The binder covered a mixed surface on a bacterial cytidine deaminase: a hydrophobic patch formed largely by β-strands, bordered by an N-terminal helix bearing charged side chains and by loops rich in threonine and aspartate. The starting design was a helical minibinder of 73 residues. All structures and effects on binding described here came from computational prediction, and none was measured in the laboratory.

Target sequence: MSLNEEQPAEYRELLARAAEGLSRAYAPHSGFPVAAVILTTDGREFLGVNIENASYGLSLCAERAALANMVASLGPSARIALLALVSEKSNPCYPCGACREMLYPFTTDNTQLLLKAEDGEGIVVLRFRDMLPHPFSEEGK

Starting binder sequence: ESLRDRFLDRLYRRLMRDPAARALFERAYAREYAEWERRGPEYYGPDYDERSYAFDAVLAVLMDPEYQRRLRQ

Computed backbone of the complex, before any changes:
């Protein structure tokens, strides 16, 4: 994926909005606050932050929290245009495979993932669906 | 004014200043409009309108390899 220096200022603005959410995260176990902002195709914005639990399987990732807010507010027809994801300490902060699978039905072919680059200055821009290749191939027919 | 609308206005103006980017946008816009008609409101929801598929077309252009090469020139 391109790490173009001249990314749109609007993408940096959305990442900044996600970063503003970091103080709301509950990450006492890892010490790694994460925030996500979804901008929907119809123009709505939803914040999610991670919420950790001592029982590992009960933790909620930021992007899933944002998705839950979106679906609860707009219903299942809502679609993600941009997903911005930022960590306080470790960037780029890629969504895990389970979160990618859960988000996928709410994306389009144009959905983009926006991440802070490792150097703290740049932006990583990915087509969301490029991160999750189809699980079946034509060979398996 | 929503964040999406501000983004659309600024990015659209940027694309329209470059004839090659404009051409890419017009093709992407036609494709997004056709997809909107084909899938219908059940897929997109009732609030998805012209600004919505225009924004999707902008996003498609920003990731287009030809546009990306032009940014490096």
């Amino acid at each position: 994926m391109s790490l173009n220096e001249e990314q749109p200022a609007e993408y940096r603005e959305l990442l900044a909005r996600a970063a503003e959410g970091l103080s709301r995260a509950y990450a006492p176990h890892s010490g790694f606050p994460v925030a996500a902002v979804i901008l929907t195709t119809d123009g709505r914005e939803f914040l999610g932050v991670n919420i950790e639990n001592a029982s590992y399987g009960l933790s909620l990732c930021a992007e899933r929290a944002a998705l839950a807010n979106m679906v609860a507010s707009l219903g299942p027809s809502a679609r993600i245009a941009l997903l911005a994801l930022v960590s306080e300490k470790s960037n780029p902060c890629y969504p895990c495979g389970a979160c990618r699978e859960m988000l996928y039905p709410f994306t389009t072919d144009n959905t983009q993932l926006l991440l802070k680059a490792e150097d703290g200055e740049g932006i990583v821009v990915l087509r969301f669906r490029d991160m999750l290749p189809h699980p079946f191939s034509e060979e398996g027919k | 004014e929503s964040l999406r609308d501000r983004f659309l206005d600024r990015l659209y103006r940027r694309l329209m200043r470059d004839p090659a980017a404009r051409a890419l946008f017009e093709r992407a816009y036609a494709r997004e409009y056709a997809e909107w008609e084909r899938r219908g409101p059940e897929y997109y929801g009732p609030d998805y309108d012209e600004r919505s598929y225009a924004f999707d077309a902008v996003l498609a252009v920003l990731m287009d390899p030809e546009y990306q090469r032009r940014l490096r020139q």

In the starting model, the binder's first and third helices lay over the patch around target Leu39, Ala81 and Leu82. Each mutant was built on, and compared with, the current lead, meaning the best design up to that point. All substitutions refer to the binder.

## Mutant 1: D56Q

Asp56, in the binder's third helix, only grazed target Thr41 and Asn110. The D56Q variant was predicted to bind far better and became the current lead. Gln56 rested against target Thr41 and Thr108 and hydrogen-bonded to Thr108, suggesting that the longer side chain reached polar partners that aspartate could not. The binder's first helix also adjusted, with Leu3 moving from target Arg17 to Glu10 and Leu14.

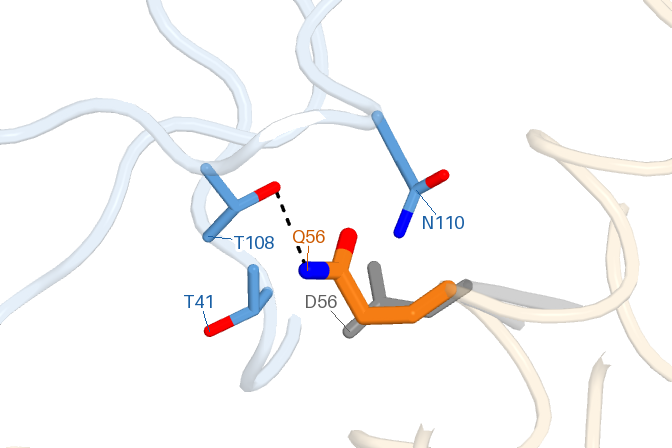
D56Q near target Thr41, Thr108 and Asn110, with the old side chain in gray, the new one in orange and target residues in blue. In every panel, a dashed line is a polar contact in that particular model; the description keeps to bonds found in a majority of the models.

## Mutant 2: R4Y+Q56F

Binder Arg4, in the first helix, lay against target Leu39, Asp42 and Gly43 and hydrogen-bonded to the Thr41 backbone, while binder Gln56 bonded to target Thr108. R4Y+Q56F probably impaired binding severely and was discarded. The complex could not be modelled reliably, leaving the new contacts unknown. Replacing flexible hydrogen-bond donors with bulky rings may have been costly at either site.

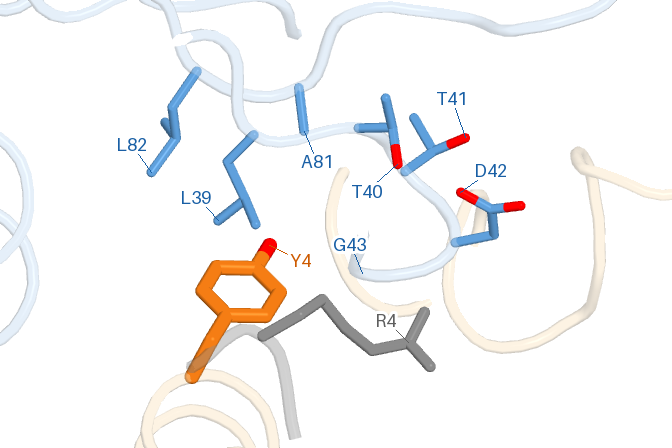
R4Y, laid onto the earlier design's pose, near target Leu39, Thr41, Asp42 and Gly43.

## Mutant 3: E32Q+Q56A

Binder Glu32, in the second helix, hydrogen-bonded to target Asn110, and binder Gln56 engaged target Thr41 and Thr108. Predictions for E32Q+Q56A suggested much poorer binding, so the lead stood. Gln32 kept its bond, whereas Ala56 merely touched target Asn110, and the first helix reverted toward its starting contacts. Losing the bond to Thr108 was the likelier cause, although neither substitution was tested alone.

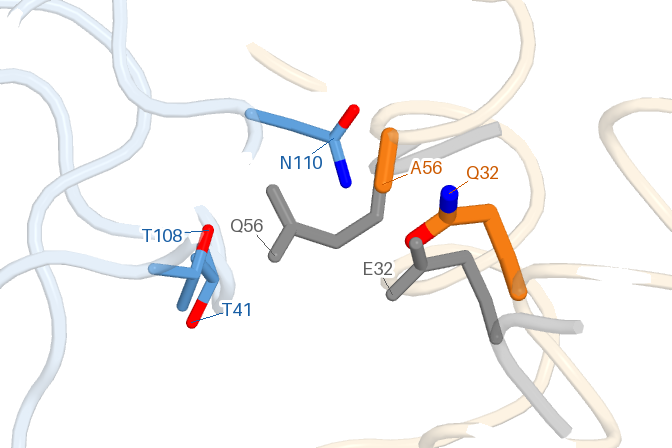
E32Q+Q56A near target Thr41, Thr108 and Asn110.

## Mutant 4: L11A+E35K

Binder Leu11, in the first helix, now only brushed target Pro8, and binder Glu35, in the second, had no consistent partner. L11A+E35K was predicted to be favorable for binding, and both substitutions joined D56Q in the lead. Ala11 stayed clear of the target, Lys35 formed a salt bridge with target Asp109, and binder Gln56 added a hydrogen bond to target Asn110. Reversing the charge beside an acidic loop plausibly explained the gain, though a contribution from L11A could not be excluded.

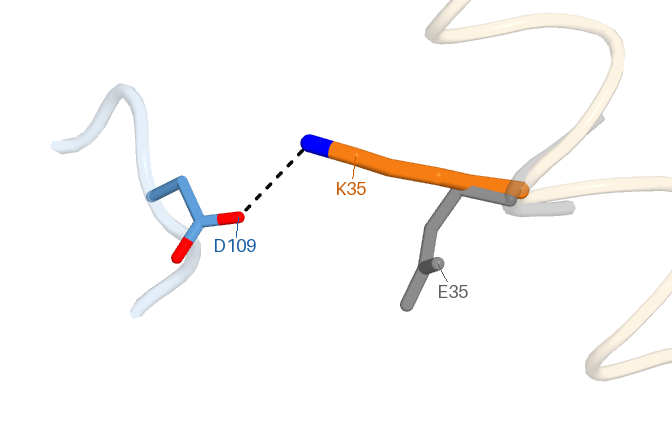
E35K and target Asp109.

## Mutant 5: S52L

Binder Ser52, in the third helix, made slight contact with target Thr41 and Asp42. In terms of predicted binding, S52L was a step backward from the current lead. Leu52 settled against target Thr41, but binder Glu42 and Tyr43 lost contact with target Ser77 and Arg79, respectively. The larger side chain may have pushed the neighboring binder loop away from the target.

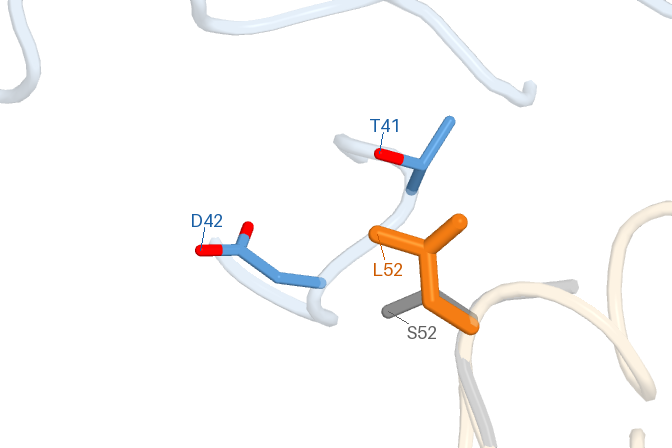
S52L beside target Thr41 and Asp42.

## Mutant 6: Q56E

Binder Gln56, hydrogen-bonded to target Thr108 and Asn110, was changed to glutamate. The computed outcome for binding was essentially no change, and glutamine was retained. Glu56 preserved both bonds and also touched target Thr41. Since glutamate shares the charge of the original aspartate and the length of glutamine, reach appeared to matter more than charge here.

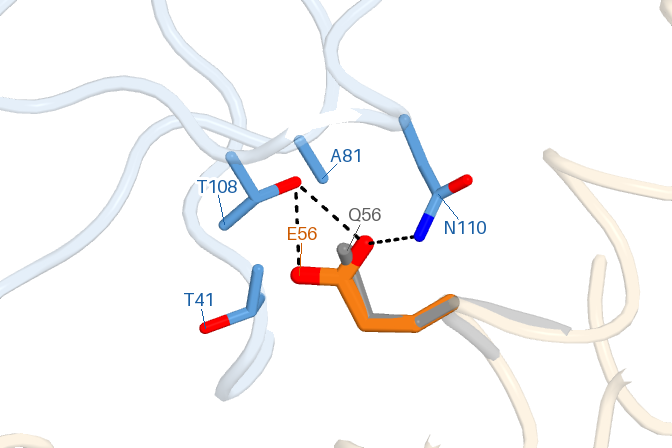
Q56E among target Thr41, Ala81, Thr108 and Asn110.

## Mutant 7: F55T

Binder Phe55, in the third helix, covered target Leu39 and Ala81. The F55T variant was predicted to bind far worse and was dropped. Thr55 made no lasting contact, and binder Phe7 and Met63 lost touch with target Leu82 and Val125, respectively. A small polar residue presumably left the hydrophobic patch unfilled and loosened the surrounding packing.

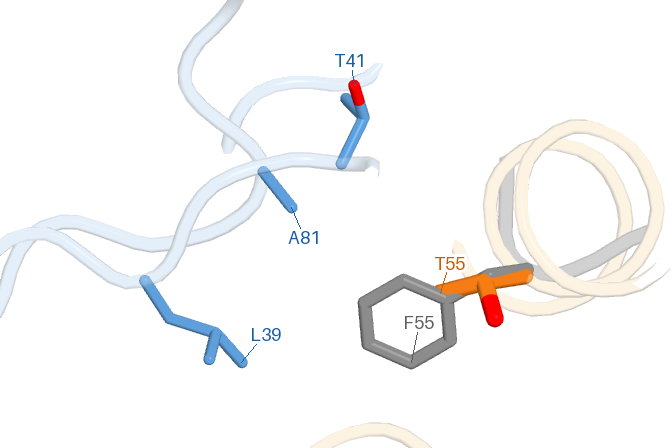
F55T near target Leu39, Thr41 and Ala81.

## Mutant 8: M63L+Q68V

Binder Met63, in the third helix, stretched across target Gln112, Val125, Leu126 and Arg127, while binder Gln68, in the fourth, skimmed target Asn4. M63L+Q68V probably impaired binding and was not kept. Leu63 no longer reached target Leu126, and Val68 found no partner. Branched leucine may have followed this strand surface less closely than flexible methionine, but Q68V could have shared the responsibility.

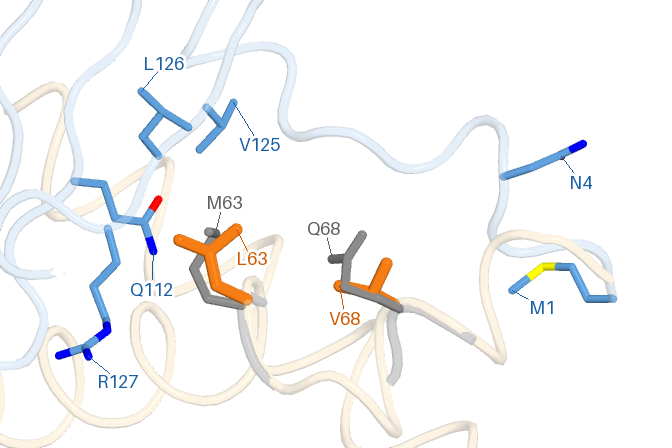
M63L+Q68V with target Asn4, Gln112, Val125, Leu126 and Arg127.

## Mutant 9: F7Y+Q56K

Binder Phe7, in the first helix, nestled among target Pro8, Glu10, Tyr11 and Leu82, and binder Gln56 bonded to target Thr108 and Asn110. Modelling F7Y+Q56K suggested much poorer binding, and the lead was unchanged. No trustworthy binding arrangement emerged. An added hydroxyl in a largely nonpolar site, or a lysine unable to accept hydrogen bonds, might each have been responsible.

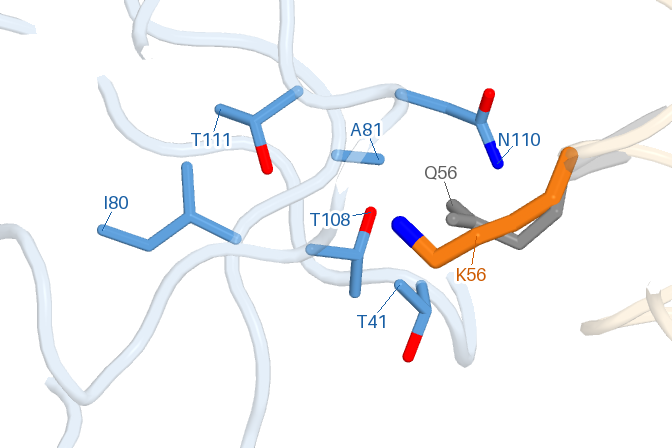
Q56K, laid onto the earlier design's pose, near target Thr41, Thr108 and Asn110.

## Mutant 10: S2T+E32R

Binder Ser2, at the N-terminus, lightly touched target Gly43, and binder Glu32 hydrogen-bonded to target Asn110. S2T+E32R was predicted to be strongly unfavorable for binding and was rejected. Thr2 remained marginal, while Arg32 kept the bond and added a salt bridge to target Asp109. These contacts did not explain the decline. Binder Tyr43 did detach from target Arg79, and Arg32 may have competed with binder Lys35 for the same aspartate, but the cause remained uncertain.

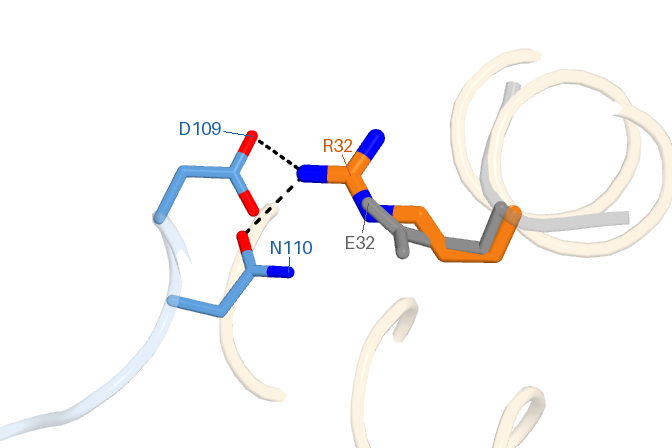
E32R with target Asp109 and Asn110.

## Mutant 11: R6E

Binder Arg6, in the first helix, formed a salt bridge with target Glu13, although it also lay near the like-charged target Arg17. For predicted binding, R6E fell short of the current lead. Glu6 lost the bridge and only grazed target Glu10. The acidic residues of this target helix apparently outweighed its arginine, favoring a positive partner.

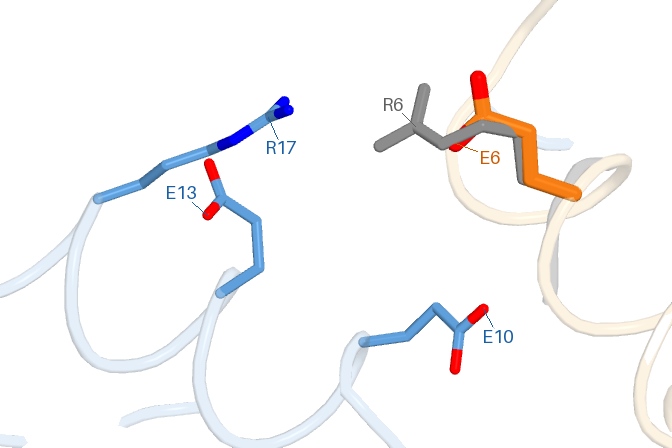
R6E opposite target Glu10, Glu13 and Arg17.

## Mutant 12: L71F

Binder Leu71, in the fourth helix and in faint contact with target Glu6, was replaced by phenylalanine. The predicted result was no appreciable change in binding, so leucine stayed. Phe71 leaned more fully on target Glu6, and binder Arg10 gained contact with target Glu10. A ring against a polar, peripheral segment probably buried little hydrophobic surface.

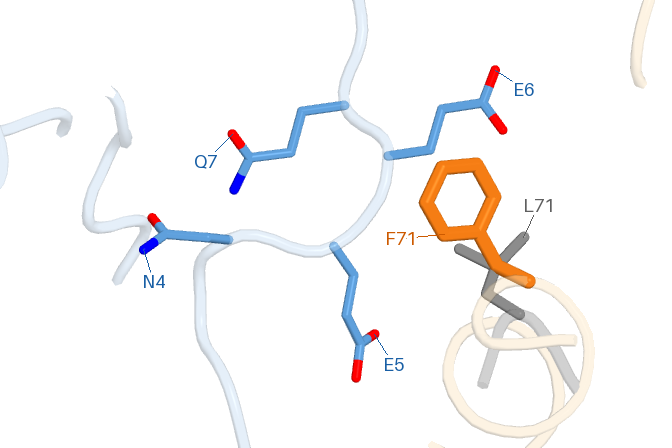
L71F beside target Asn4, Glu5, Glu6 and Gln7.

## Mutant 13: E42Q

Binder Glu42, in the loop after the second helix, hydrogen-bonded through its backbone to target Ser77. The E42Q variant showed neither gain nor loss in predicted binding and was not adopted. Gln42 made the same bond, as expected for an interaction that does not involve the side chain.

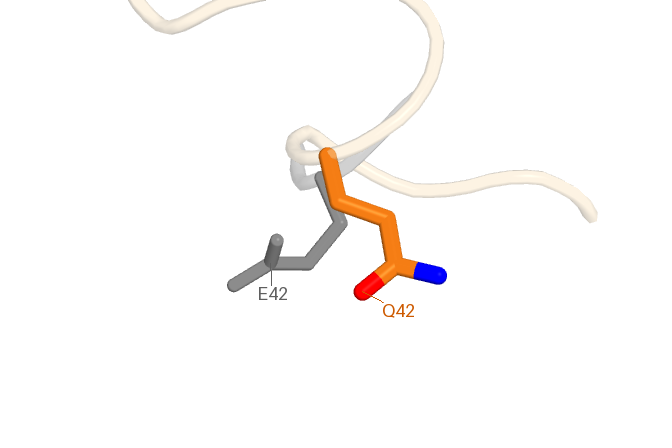
E42Q, with no target residue close enough to be drawn.

## Mutant 14: M63V

Binder Met63 spanned target Gln112, Val125, Leu126 and Arg127. M63V probably weakened binding greatly, and methionine was retained. Val63 managed only glancing contact with target Gln112 and Arg127. Together with the milder decline of the leucine-containing mutant, this suggested that the site needed length as well as hydrophobicity. Valine's low helix propensity may have added to the cost.

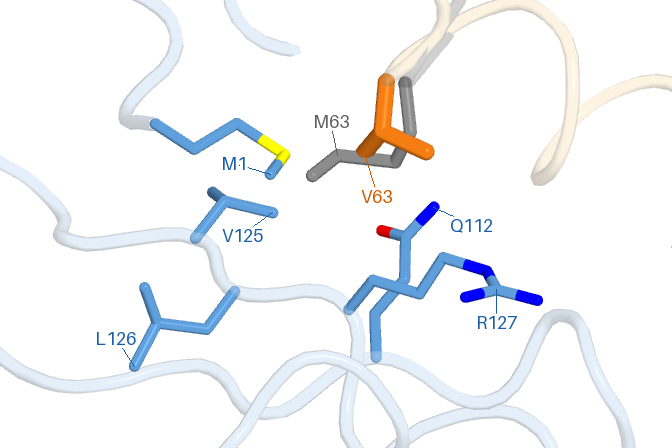
M63V facing target Gln112, Val125, Leu126 and Arg127.

## Mutant 15: R14E+R39L

Binder Arg14, in the first helix, brushed target Glu6 and Pro8, and binder Arg39, in the second, had no regular contact. Predictions for R14E+R39L suggested better binding, and both substitutions entered the lead. Glu14 had no persistent partner, but Leu39 of the binder met target Glu139, which also formed a salt bridge with binder Lys35. Engaging the target's C-terminal tail may have outweighed losses elsewhere, including the contact of binder Phe7 with target Leu82. The effects of the two substitutions could not be separated.

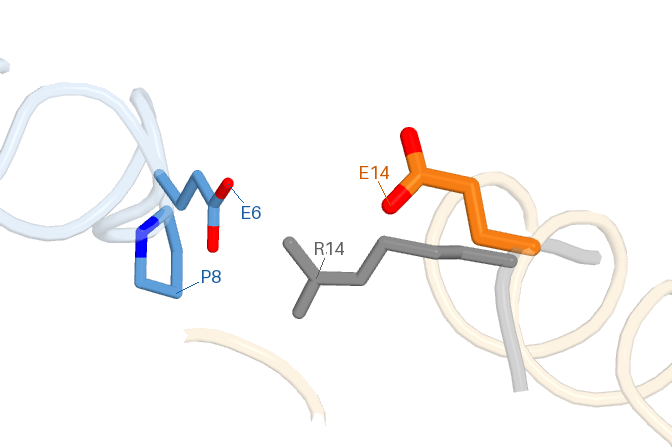
R14E near target Glu6 and Pro8.

## Mutant 16: F7L+A20F

Binder Phe7 lay against target Pro8, Glu10 and Tyr11, whereas binder Ala20, in the second helix, was off the interface. F7L+A20F was predicted to be unfavorable for binding and was set aside. Leu7 kept the same partners and Phe20 gained none, so the contacts offered no clear explanation. Leucine may have filled the site less completely, or Phe20 may have disturbed the binder's own fold.

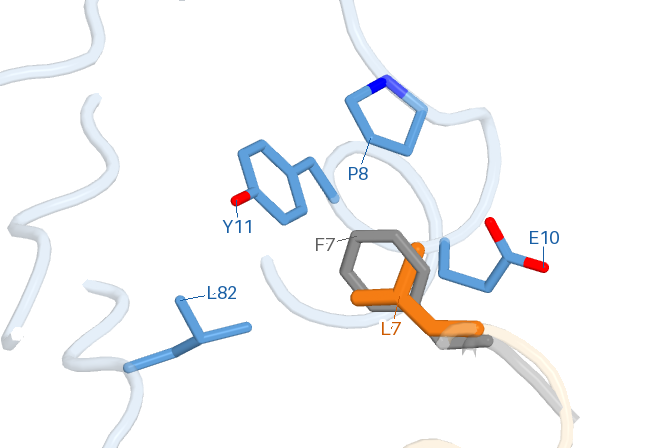
F7L with target Pro8, Glu10, Tyr11 and Leu82.

## Mutant 17: F7N+Y48I

Binder Phe7 contacted target Pro8, Glu10 and Tyr11, and binder Tyr48, in the loop before the third helix, rested on target Thr41. In predicted binding, F7N+Y48I was a large step back from the current lead. The model could not place the binder with confidence. A need for a nonpolar residue at position 7 would fit all the mutants made there, although each carried a second substitution.

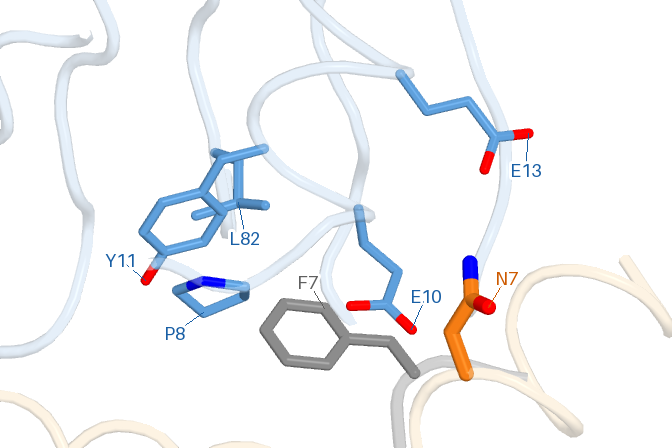
F7N, laid onto the earlier design's pose, near target Pro8, Glu10, Tyr11 and Leu82.

## Mutant 18: S52N

Binder Ser52, only marginally in touch with target Thr41 and Asp42, was changed to asparagine. The computed outcome was a decline in binding, and serine was kept. Asn52 contacted both residues and hydrogen-bonded to Thr41, including its backbone, so the loss was not evident from its contacts. Because leucine had also fared worse, a lack of room seemed a likelier explanation than polarity.

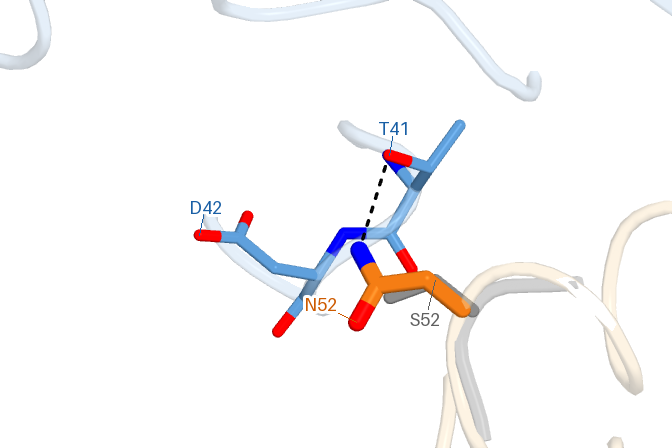
S52N beside target Thr41 and Asp42.

## The final design and the target's preferences

The best design was mutant 15, which carried L11A+R14E+E35K+R39L+D56Q. Its interface was modelled with confidence, and it was predicted to bind far better than the starting design.

Final binder sequence: ESLRDRFLDRAYRELMRDPAARALFERAYAREYAKWERLGPEYYGPDYDERSYAFQAVLAVLMDPEYQRRLRQ

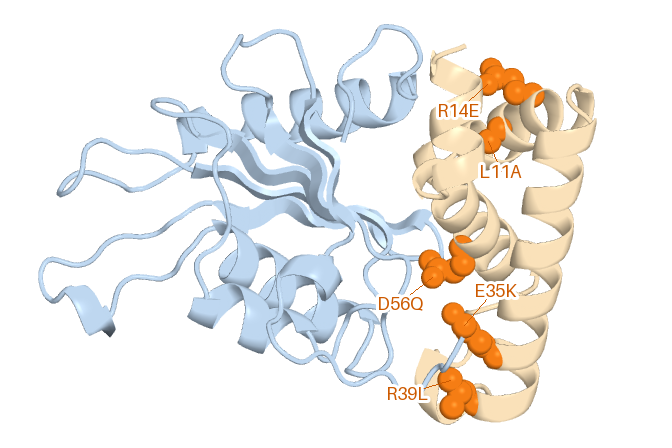
The final complex, with the target in pale blue, the binder in pale orange and side chains that differ from the start as orange spheres.

The predictions favored an interface centered on the binder's third helix. Position 55 called for a large hydrophobic residue over target Leu39 and Ala81, and position 63 for a long, flexible one along target Gln112, Leu126 and Arg127. Between them, binder Leu59, which was never varied, covered target Ala81 and Leu82. Position 56 favored glutamine or glutamate, long enough to hydrogen-bond to target Thr108 and Asn110, while position 52 did best as a small serine.

Around this center, the predictions favored a positive charge at binder position 6, facing target Glu13. Evidence from paired substitutions also supported Lys35 for target Asp109 and Glu139, with binder Leu39 alongside, and argued for retaining binder Arg4, Phe7, Glu32 and Tyr48.

The changes to avoid, on these predictions, were shortening the side chains at 55, 56 or 63, enlarging the one at 52, and placing an acid at 6. Additional hydrogen bonds or salt bridges did not by themselves ensure better predicted binding, and substitutions at the peripheral positions 42 and 71 made little difference.